# Side-chain swaps in a minibinder against ARR5

The site on ARR5, a two-component response regulator from Arabidopsis thaliana, poses a problem of mixed chemistry. Leucines lie among aspartates and glutamates, with lysines and arginines nearby. A binder has to cover nonpolar surface while leaving the charged groups with either a partner or access to water.

Target sequence: MAEVLRPEMLDISNDTSSLASPKLLHVLAVDDSMVDRKFIERLLRVSSCKVTVVDSATRALQYLGLDGENNSSVGFEDLKINLIMTDYSMPGMTGYELLKKIKESSAFREIPVVIMSSENILPRIDRCLEEGAEDFLLKPVKLADVKRLRDSLMKAEERAFKNIMHKRELEANDIYSQLKRAKI

Starting minibinder, 94 residues: SGSPAEDARLAAIIASFRATIKDFKADLRMNPGLPPAVRAELERLVRWQKVSVVRLRLGLSGRFEVTPRDARRLIRAFRKHARAFRRLFRAYAN

Predicted structure:
């Protein structure tokens, strides 16, 4: 039996200039069902995502460093999780309770959280979204769902980068045009 | 109800609504000086918009029944909340 190994602890002193490929989202997937966990892991890998899987909300909090003494010495920014996908119904702590703890954390509340559920119970859907969930998915999660989420998150970062590069191109072209106009 | 053409139309509406939410989230990020109570209300409006979009998408998937009447109500709710966002945002942003 292969347990999900925690990534080596991220060192706060790591150089942020060596960012991983901007095309890869790192997804933390949380599900107590081994079958569902393996399914979502495969689906994410097929969608060119980096995935870390854990089998409980408690393990997810441990991975994020939110399971106890959250003094200022823990480098939450170095984990580089771009998306959290969690099952709703889990023993002990539910995905809703996990969502709340993540959104209470100043370090992690900006990370999108998606709830996965086998049940289409409207009050649960509404409650999760009102608490700040990015999306709510019914199992089985579809490839289209993952691609939609990935594209939405990556396009936001790519759009910002493209706007900067386009502005610099326009400035260069404007200078060139001014130089041409200055001739007699 | 449920023809490929009607499904395509609903999918396009959902995509348009998702783009609107993305724009509103960007507005909130670009305006950190908003009063906290105003920011909280704008964020609540966005969350209500997300409820509409998620319910419409789940109905389109066939995993949850959403009648045409329900769909029209969800679409109107989204548009109402989007107008409220724009009005409130304009009143307090630059």
């Amino acid at each position: 039996m292969a347990e999900v190994l925690r990534p080596e602890m991220l060192d706060i002193s790591n150089d942020t200039s060596s960012l991983a490929s901007p095309k890869l989202l790192h997804v933390l997937a949380v599900d107590d069902s081994m079958v569902d966990r393996k399914f979502i892991e495969r689906l994410l890998r097929v969608s060119s995502c980096k995935v870390t899987v854990v089998d409980s909300a408690t393990r997810a909090l441990q991975y994020l460093g939110l399971d106890g003494e959250n003094n200022s010495s823990v480098g939450f920014e170095d984990l580089k999780i771009n998306l959290i996908m969690t099952d709703y119904s889990m023993p002990g702590m539910t995905g809703y309770e996990l969502l709340k703890k993540i959104k209470e954390s100043s370090a992690f509340r900006e990370i999108p959280v998606v709830i996965m559920s086998s049940e289409n119970i409207l009050p649960r859907i509404d409650r999760c979204l009102e608490e700040g969930a990015e999306d709510f998915l019914l199992k089985p999660v579809k490839l289209a769902d993952v691609k939609r989420l990935r594209d939405s998150l990556m396009k936001a970062e790519e759009r910002a980068f493209k706007n900067i590069m386009h502005k610099r191109e326009l400035e260069a072209n404007d200078i060139y045009s001014q130089l041409k106009r200055a001739k007699i | 109800s449920g023809s490929p053409a009607e499904d395509a139309r609903l999918a396009a509406i959902i995509a348009s609504f998702r783009a609107t939410i993305k724009d509103f989230k960007a507005d909130l990020r670009m305006n950190p000086g908003l009063p906290p109570a105003v920011r909280a209300e704008l964020e609540r409006l966005v969350r209500w918009q997300k409820v509409s979009v998620v319910r419409l998408r789940l109905g389109l998937s066939g995993r949850f029944e959403v009648t045409p009447r329900d769909a029209r109500r969800l679409i109107r709710a989204f548009r109402k909340h989007a107008r409220a966002f724009r009005r409130l945002f304009r009143a307090y942003a630059n």

Every structure and binding effect here is computed, and none is an experimental result. Each candidate is compared with the parent, the best design at that point. Swaps are always in the binder, and residues numbered 120 or higher belong to the target.

## K50R

K50, on binder helix 2, lies against target E134, forms a salt bridge with it and hydrogen-bonds to the A133 backbone. With arginine here, predicted binding is about the same, so the parent stays. R50 keeps the salt bridge but loses the backbone bond, while binder K22 gains contact with K155. Either positive side chain appears to suit E134.

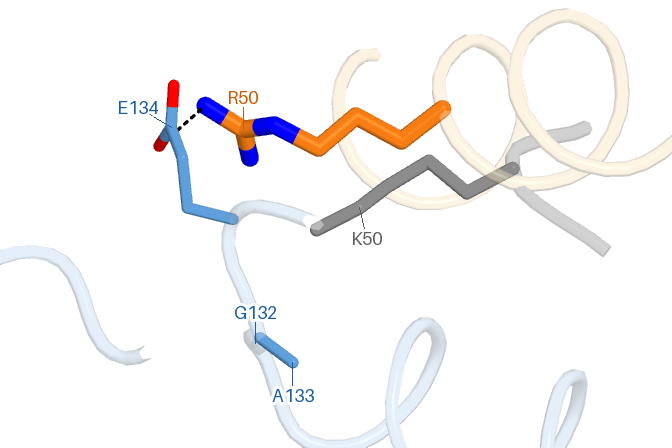
K50R near target A133 and E134, with the old side chain gray, the new one orange and target residues blue. The close-ups each come from a single predicted structure, whose polar contacts are dashed; the description keeps to bonds found in a majority of the models.

## R47H/W48Y

Both helix 2 residues rest against target E130, and R47 also hydrogen-bonds to its backbone. The predicted effect is strongly negative. The candidate cannot be placed reliably on the target, so there are no new contacts to read. Shorter, mostly neutral histidine may be a poor replacement for arginine beside a glutamate, but neither swap is tested alone.

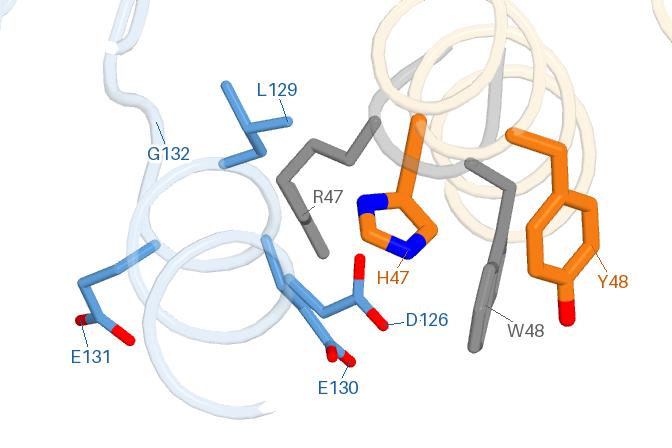
R47H/W48Y beside target D126, L129 and E130.

## R18G/K50R

R18, on helix 1, touches target R148 despite their like charges, and K50 pairs with E134. The predicted effect is neutral. G18 has no steady contact, while R50 keeps the salt bridge, reaches L129 and bonds to the E134 backbone. The binder shifts, and its R57 loses a hydrogen bond to the F136 backbone. Since K50R alone is also neutral, R18 seems to contribute little overall.

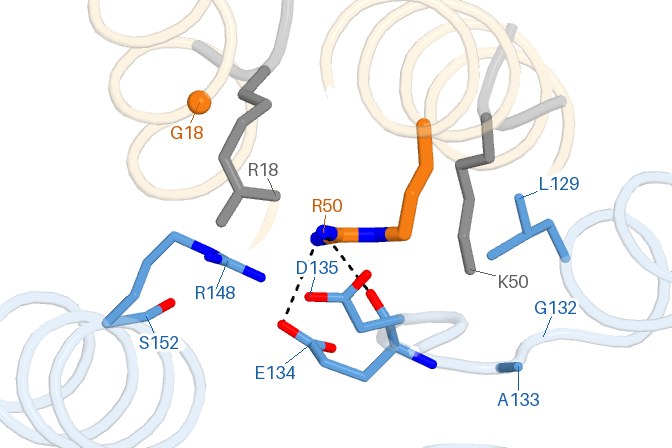
R18G/K50R with target L129, E134 and R148.

## A26H/W48K

A26, on helix 1, has no steady target contact, while W48 leans on E130. This candidate is expected to be a much stronger binder and becomes the parent.

K48 forms a salt bridge with E130, and H26 makes no steady contact. Binder R63 also gains bonds to the L138 and P140 backbones and touches K142. Giving a carboxylate a positive partner in place of an aromatic ring is the likeliest explanation, although a contribution from H26 cannot be excluded.

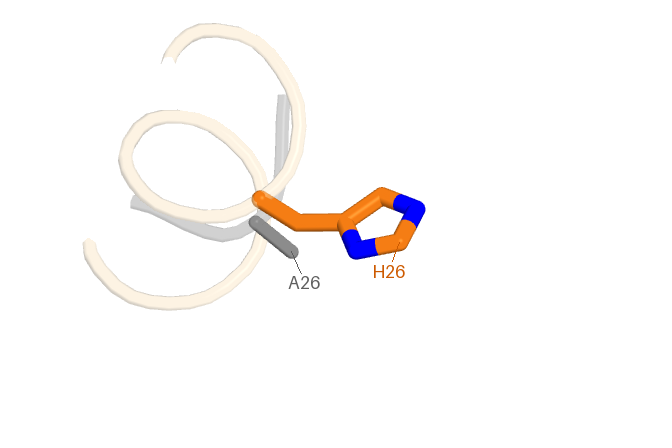
A26H, with no target residue close enough to be drawn.

## V51W

V51, on helix 2, nestles against target D126 and L129. The tryptophan version is expected to be a far weaker binder, and no dependable bound arrangement emerges. The space that holds a compact valine probably cannot take an indole ring without pushing the helix away.

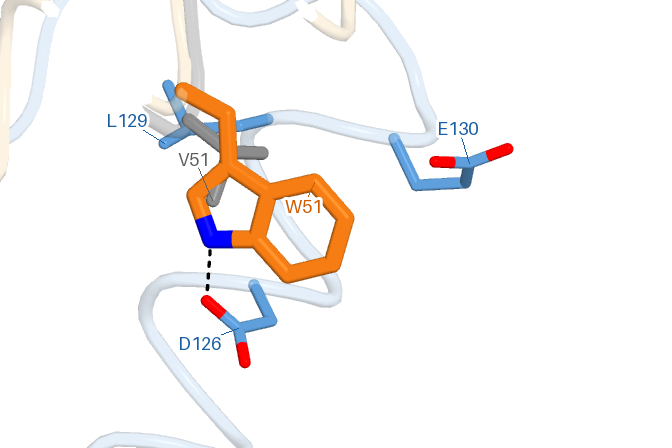
V51W beside target D126, L129 and E130.

## F64I

F64, in the loop after helix 2, contacts target N120 and L122. The predicted effect is positive, and the swap is carried forward. I64 touches the same residues, while binder K50 gains contact with L129 and R63 loses contact with K142. A smaller, branched side chain may fit this patch more comfortably, though the contacts alone do not explain the gain.

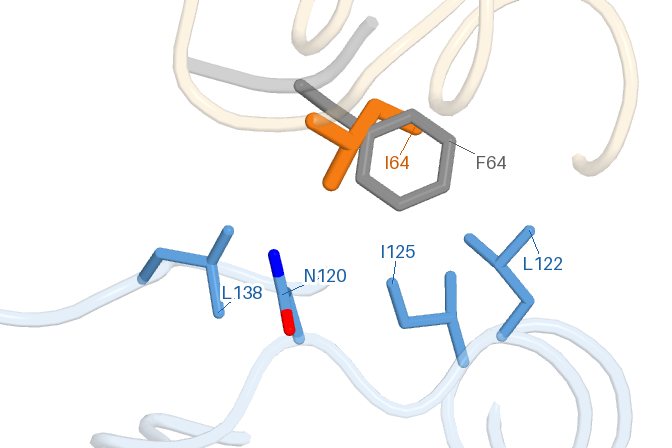
F64I with target N120, L122, I125 and L138.

## K50Q/R63K

K50 touches target L129 and pairs with E134. Loop residue R63 lies against L138 and bonds to the L138 and K139 backbones. Predicted binding is essentially unchanged, and the parent is kept.

Q50 trades the salt bridge for a bond to the E134 backbone. K63 retains the L138 interactions and makes a backbone hydrogen bond with N120, while binder V51 loses contact with D126. The charge at position 50 looks replaceable, at least in this combination.

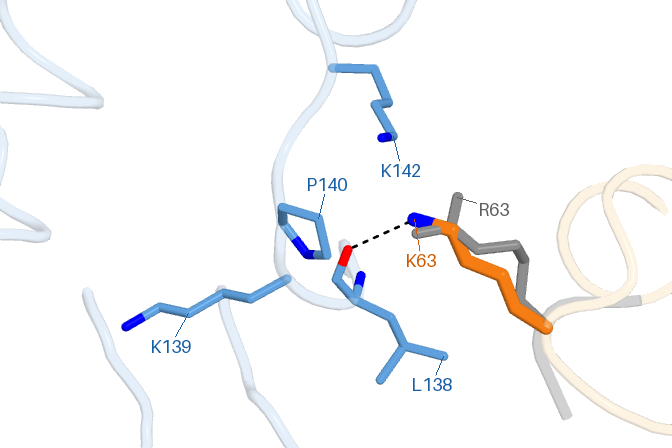
R63K near target L138, K139, P140 and K142.

## I13T/K22G

On helix 1, I13 has no steady target contact, and K22 sits against target R159, another positive residue. The pair is expected to give a stronger binder, which becomes the parent.

T13 makes no steady contact, and G22 only grazes R159. Binder D23 now forms a salt bridge with R159, M30 meets N163, and R63 gains a backbone hydrogen bond with N120. Removing the lysine plausibly relieves repulsion and lets the neighboring aspartate engage, but the share due to I13T is unknown.

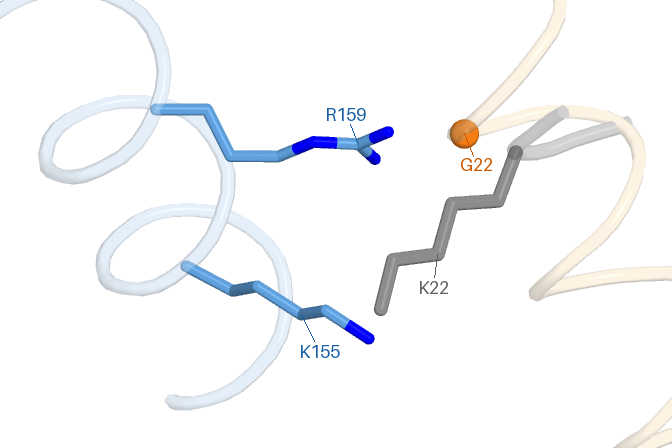
K22G with target K155 and R159.

## R47K

R47 rests on target E130 and bonds to its backbone. Lysine leaves predicted binding where it was and is not carried forward. K47 still touches E130 without the hydrogen bond, which suggests that the bond is dispensable when a long, positive side chain remains.

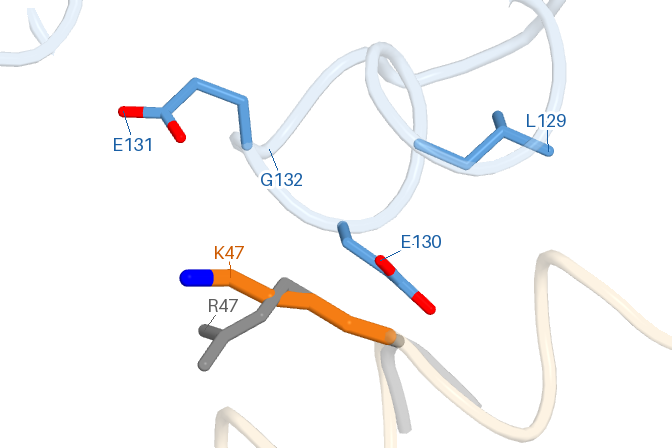
R47K beside target L129, E130 and E131.

## R18H/R55M

R18 contacts target R148 and bonds to its backbone, while R55, on helix 2, forms a salt bridge with D126. Here the predicted effect is negative.

H18 scarcely reaches R148, and M55 settles against L122 and I125. Binder K48 gains close contact with E130, but R57 loses a salt bridge to D145. Because glycine is tolerated at position 18, the lost D126 pairing is the likelier cost, and the new nonpolar contacts apparently do not repay it.

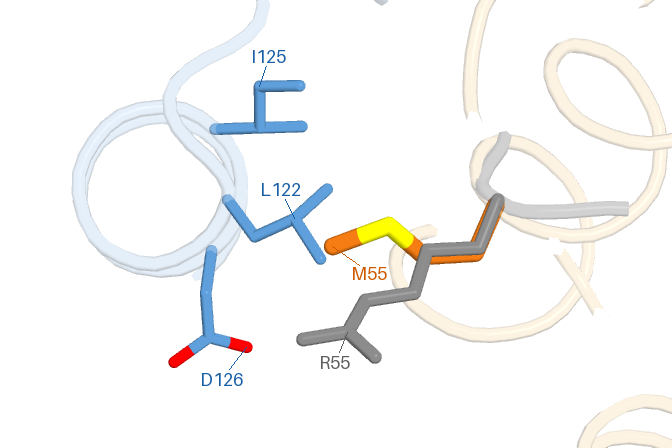
R55M with target L122, I125 and D126.

## D23P/R57S

D23 pairs with target R159. R57, on helix 2, forms salt bridges with D135 and D145, bonds to the F136 backbone and lies alongside R148. The candidate is expected to be a weaker binder.

P23 touches R159 without a charge to offer, and S57 has no steady contact. Serine is probably too short to replace the arginine network, and proline may also distort helix 1. Either swap could account for the loss.

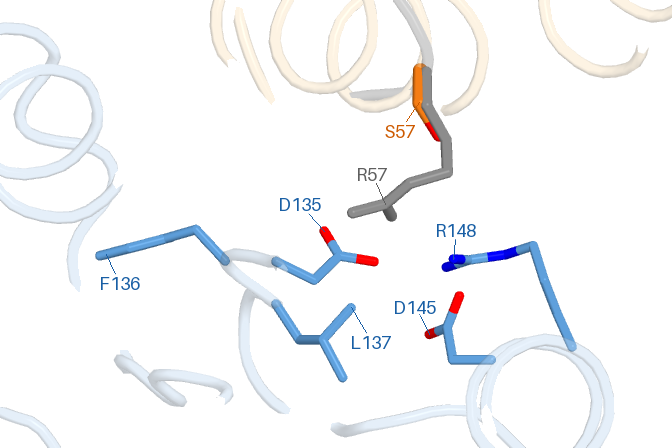
R57S with target D135, F136, D145 and R148.

## M30Y

M30, at the end of helix 1, contacts target N163. The predicted effect is neutral, so methionine stays. Y30 lies against A160 instead, suggesting that this edge of the interface has room for different large side chains.

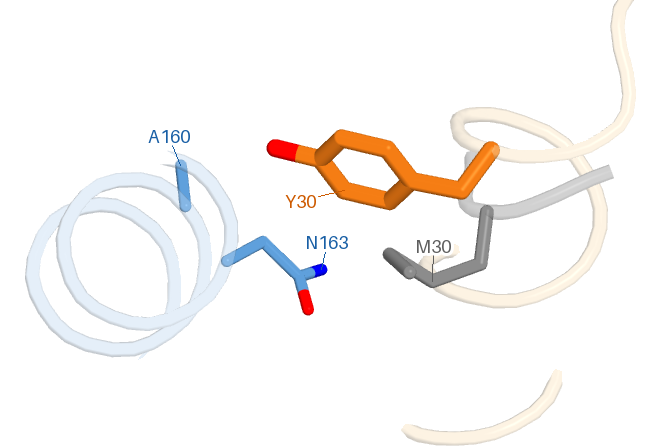
M30Y near target A160 and N163.

## K50R/K80R

K50 pairs with target E134, while K80, on helix 3, has no steady target contact. This candidate is expected to bind about as well as the parent, which is retained. R50 keeps the salt bridge and adds contact with L129 and a bond to the E134 backbone, while R80 remains unengaged. Once again, extra contacts at position 50 bring no predicted advantage.

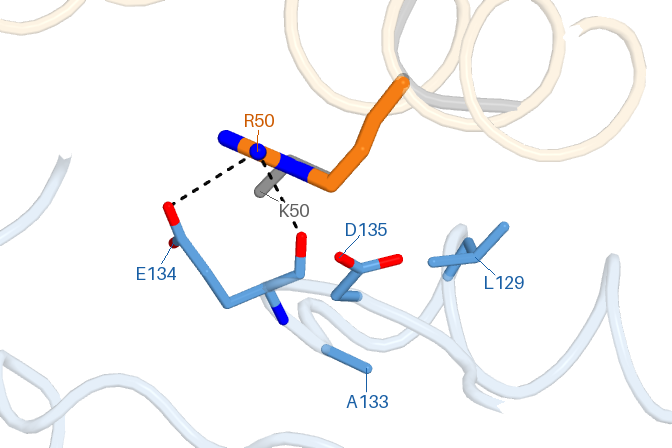
K50R with target L129, A133, E134 and D135.

## R63K/I64V

R63 lies against target L138, makes backbone hydrogen bonds with N120 and K139, and sits near the like charge of K142. I64 touches N120 and L122. Little change in binding is predicted, and neither swap is kept.

K63 bonds to the backbone of L138 in place of K139, and V64 touches only L122. Binder R57 loses its D145 bridge. The loop seems to accept smaller residues of similar chemistry.

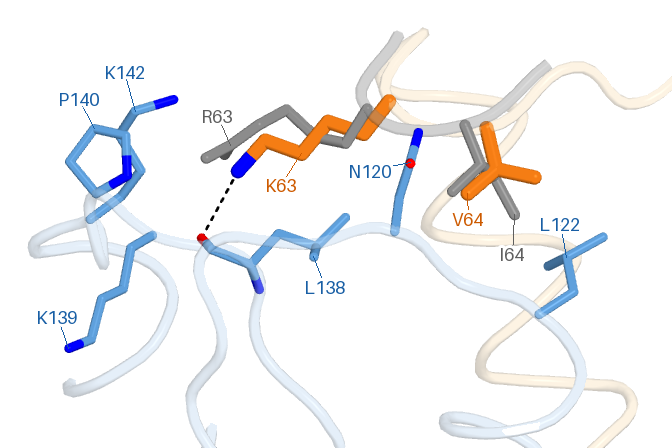
R63K/I64V with target N120, L122, L138 and K139.

## R18Q/D70Q

R18 touches target R148 and bonds to its backbone, whereas D70, on helix 3, makes no steady target contact. The predicted effect is again neutral. Neither glutamine engages the target steadily. Binder R57 loses its links to F136 and D145, and R63 loses its K139 bond, so these interactions appear less than essential.

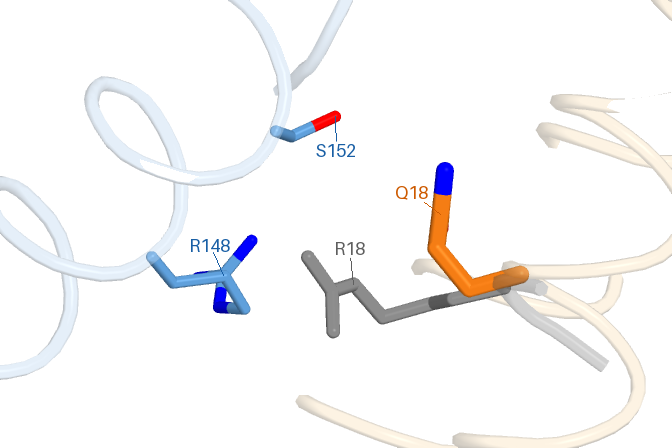
R18Q near target R148 and S152.

## R18L

This swap replaces only R18, with its contact and backbone bond to target R148. Predicted binding stays level, and the parent stands. L18 has no steady contact, while binder K50 gains a bond to the E134 backbone and R57 loses its D145 bridge. The favorable contacts of R18 may be roughly cancelled by its repulsion from R148.

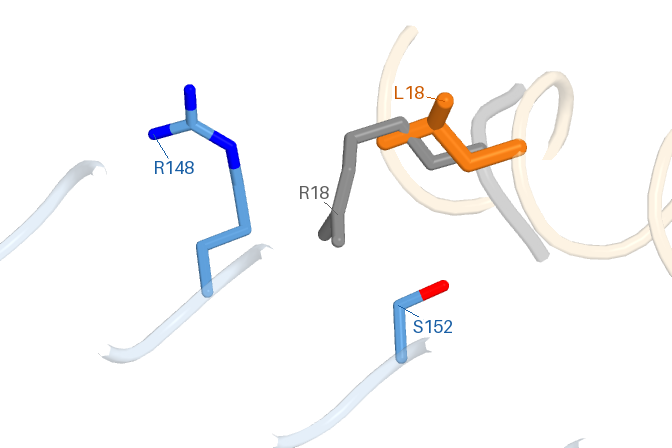
R18L near target R148 and S152.

## The best design and what the site favors

The best design is the I13T/K22G candidate, which carries I13T/K22G/A26H/W48K/F64I relative to the start. It is expected to be a much stronger binder than the starting design, and its interface is modelled with confidence. In this complex, H26 also touches target R159.

Final sequence: SGSPAEDARLAATIASFRATIGDFKHDLRMNPGLPPAVRAELERLVRKQKVSVVRLRLGLSGRIEVTPRDARRLIRAFRKHARAFRRLFRAYAN

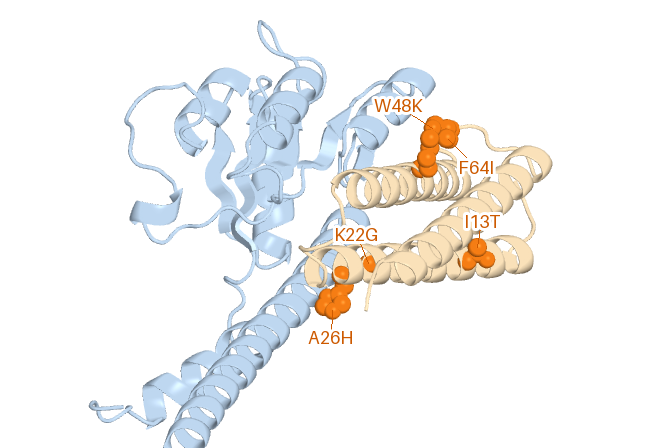
The whole final complex, with the target pale blue, the binder pale orange and side chains that differ from the start as orange spheres.

The predictions favor a helix 2 that offers long, positive side chains to the target's acids: R47 and K48 at E130, R55 at D126, and R57 at D135. Much of that evidence comes from paired swaps. Lysine also serves at position 47. Position 50, which shares E134 with binder K25, accepts lysine, arginine or, in the pairing tested, glutamine.

The nonpolar contacts favor modest aliphatic residues: V51 and V54 against L129, L58 against L138, and I64 against L122. Loop position 63 takes arginine or lysine. On helix 1 the charge preference appears to reverse, with the favored design presenting D23 to target R159 and lacking a lysine at 22. Positions 18 and 30 look permissive.

The predictions argue against a bulky ring at 51, the histidine and tyrosine pair at 47 and 48, and combinations that strip the salt bridges from 55 or from 23 and 57.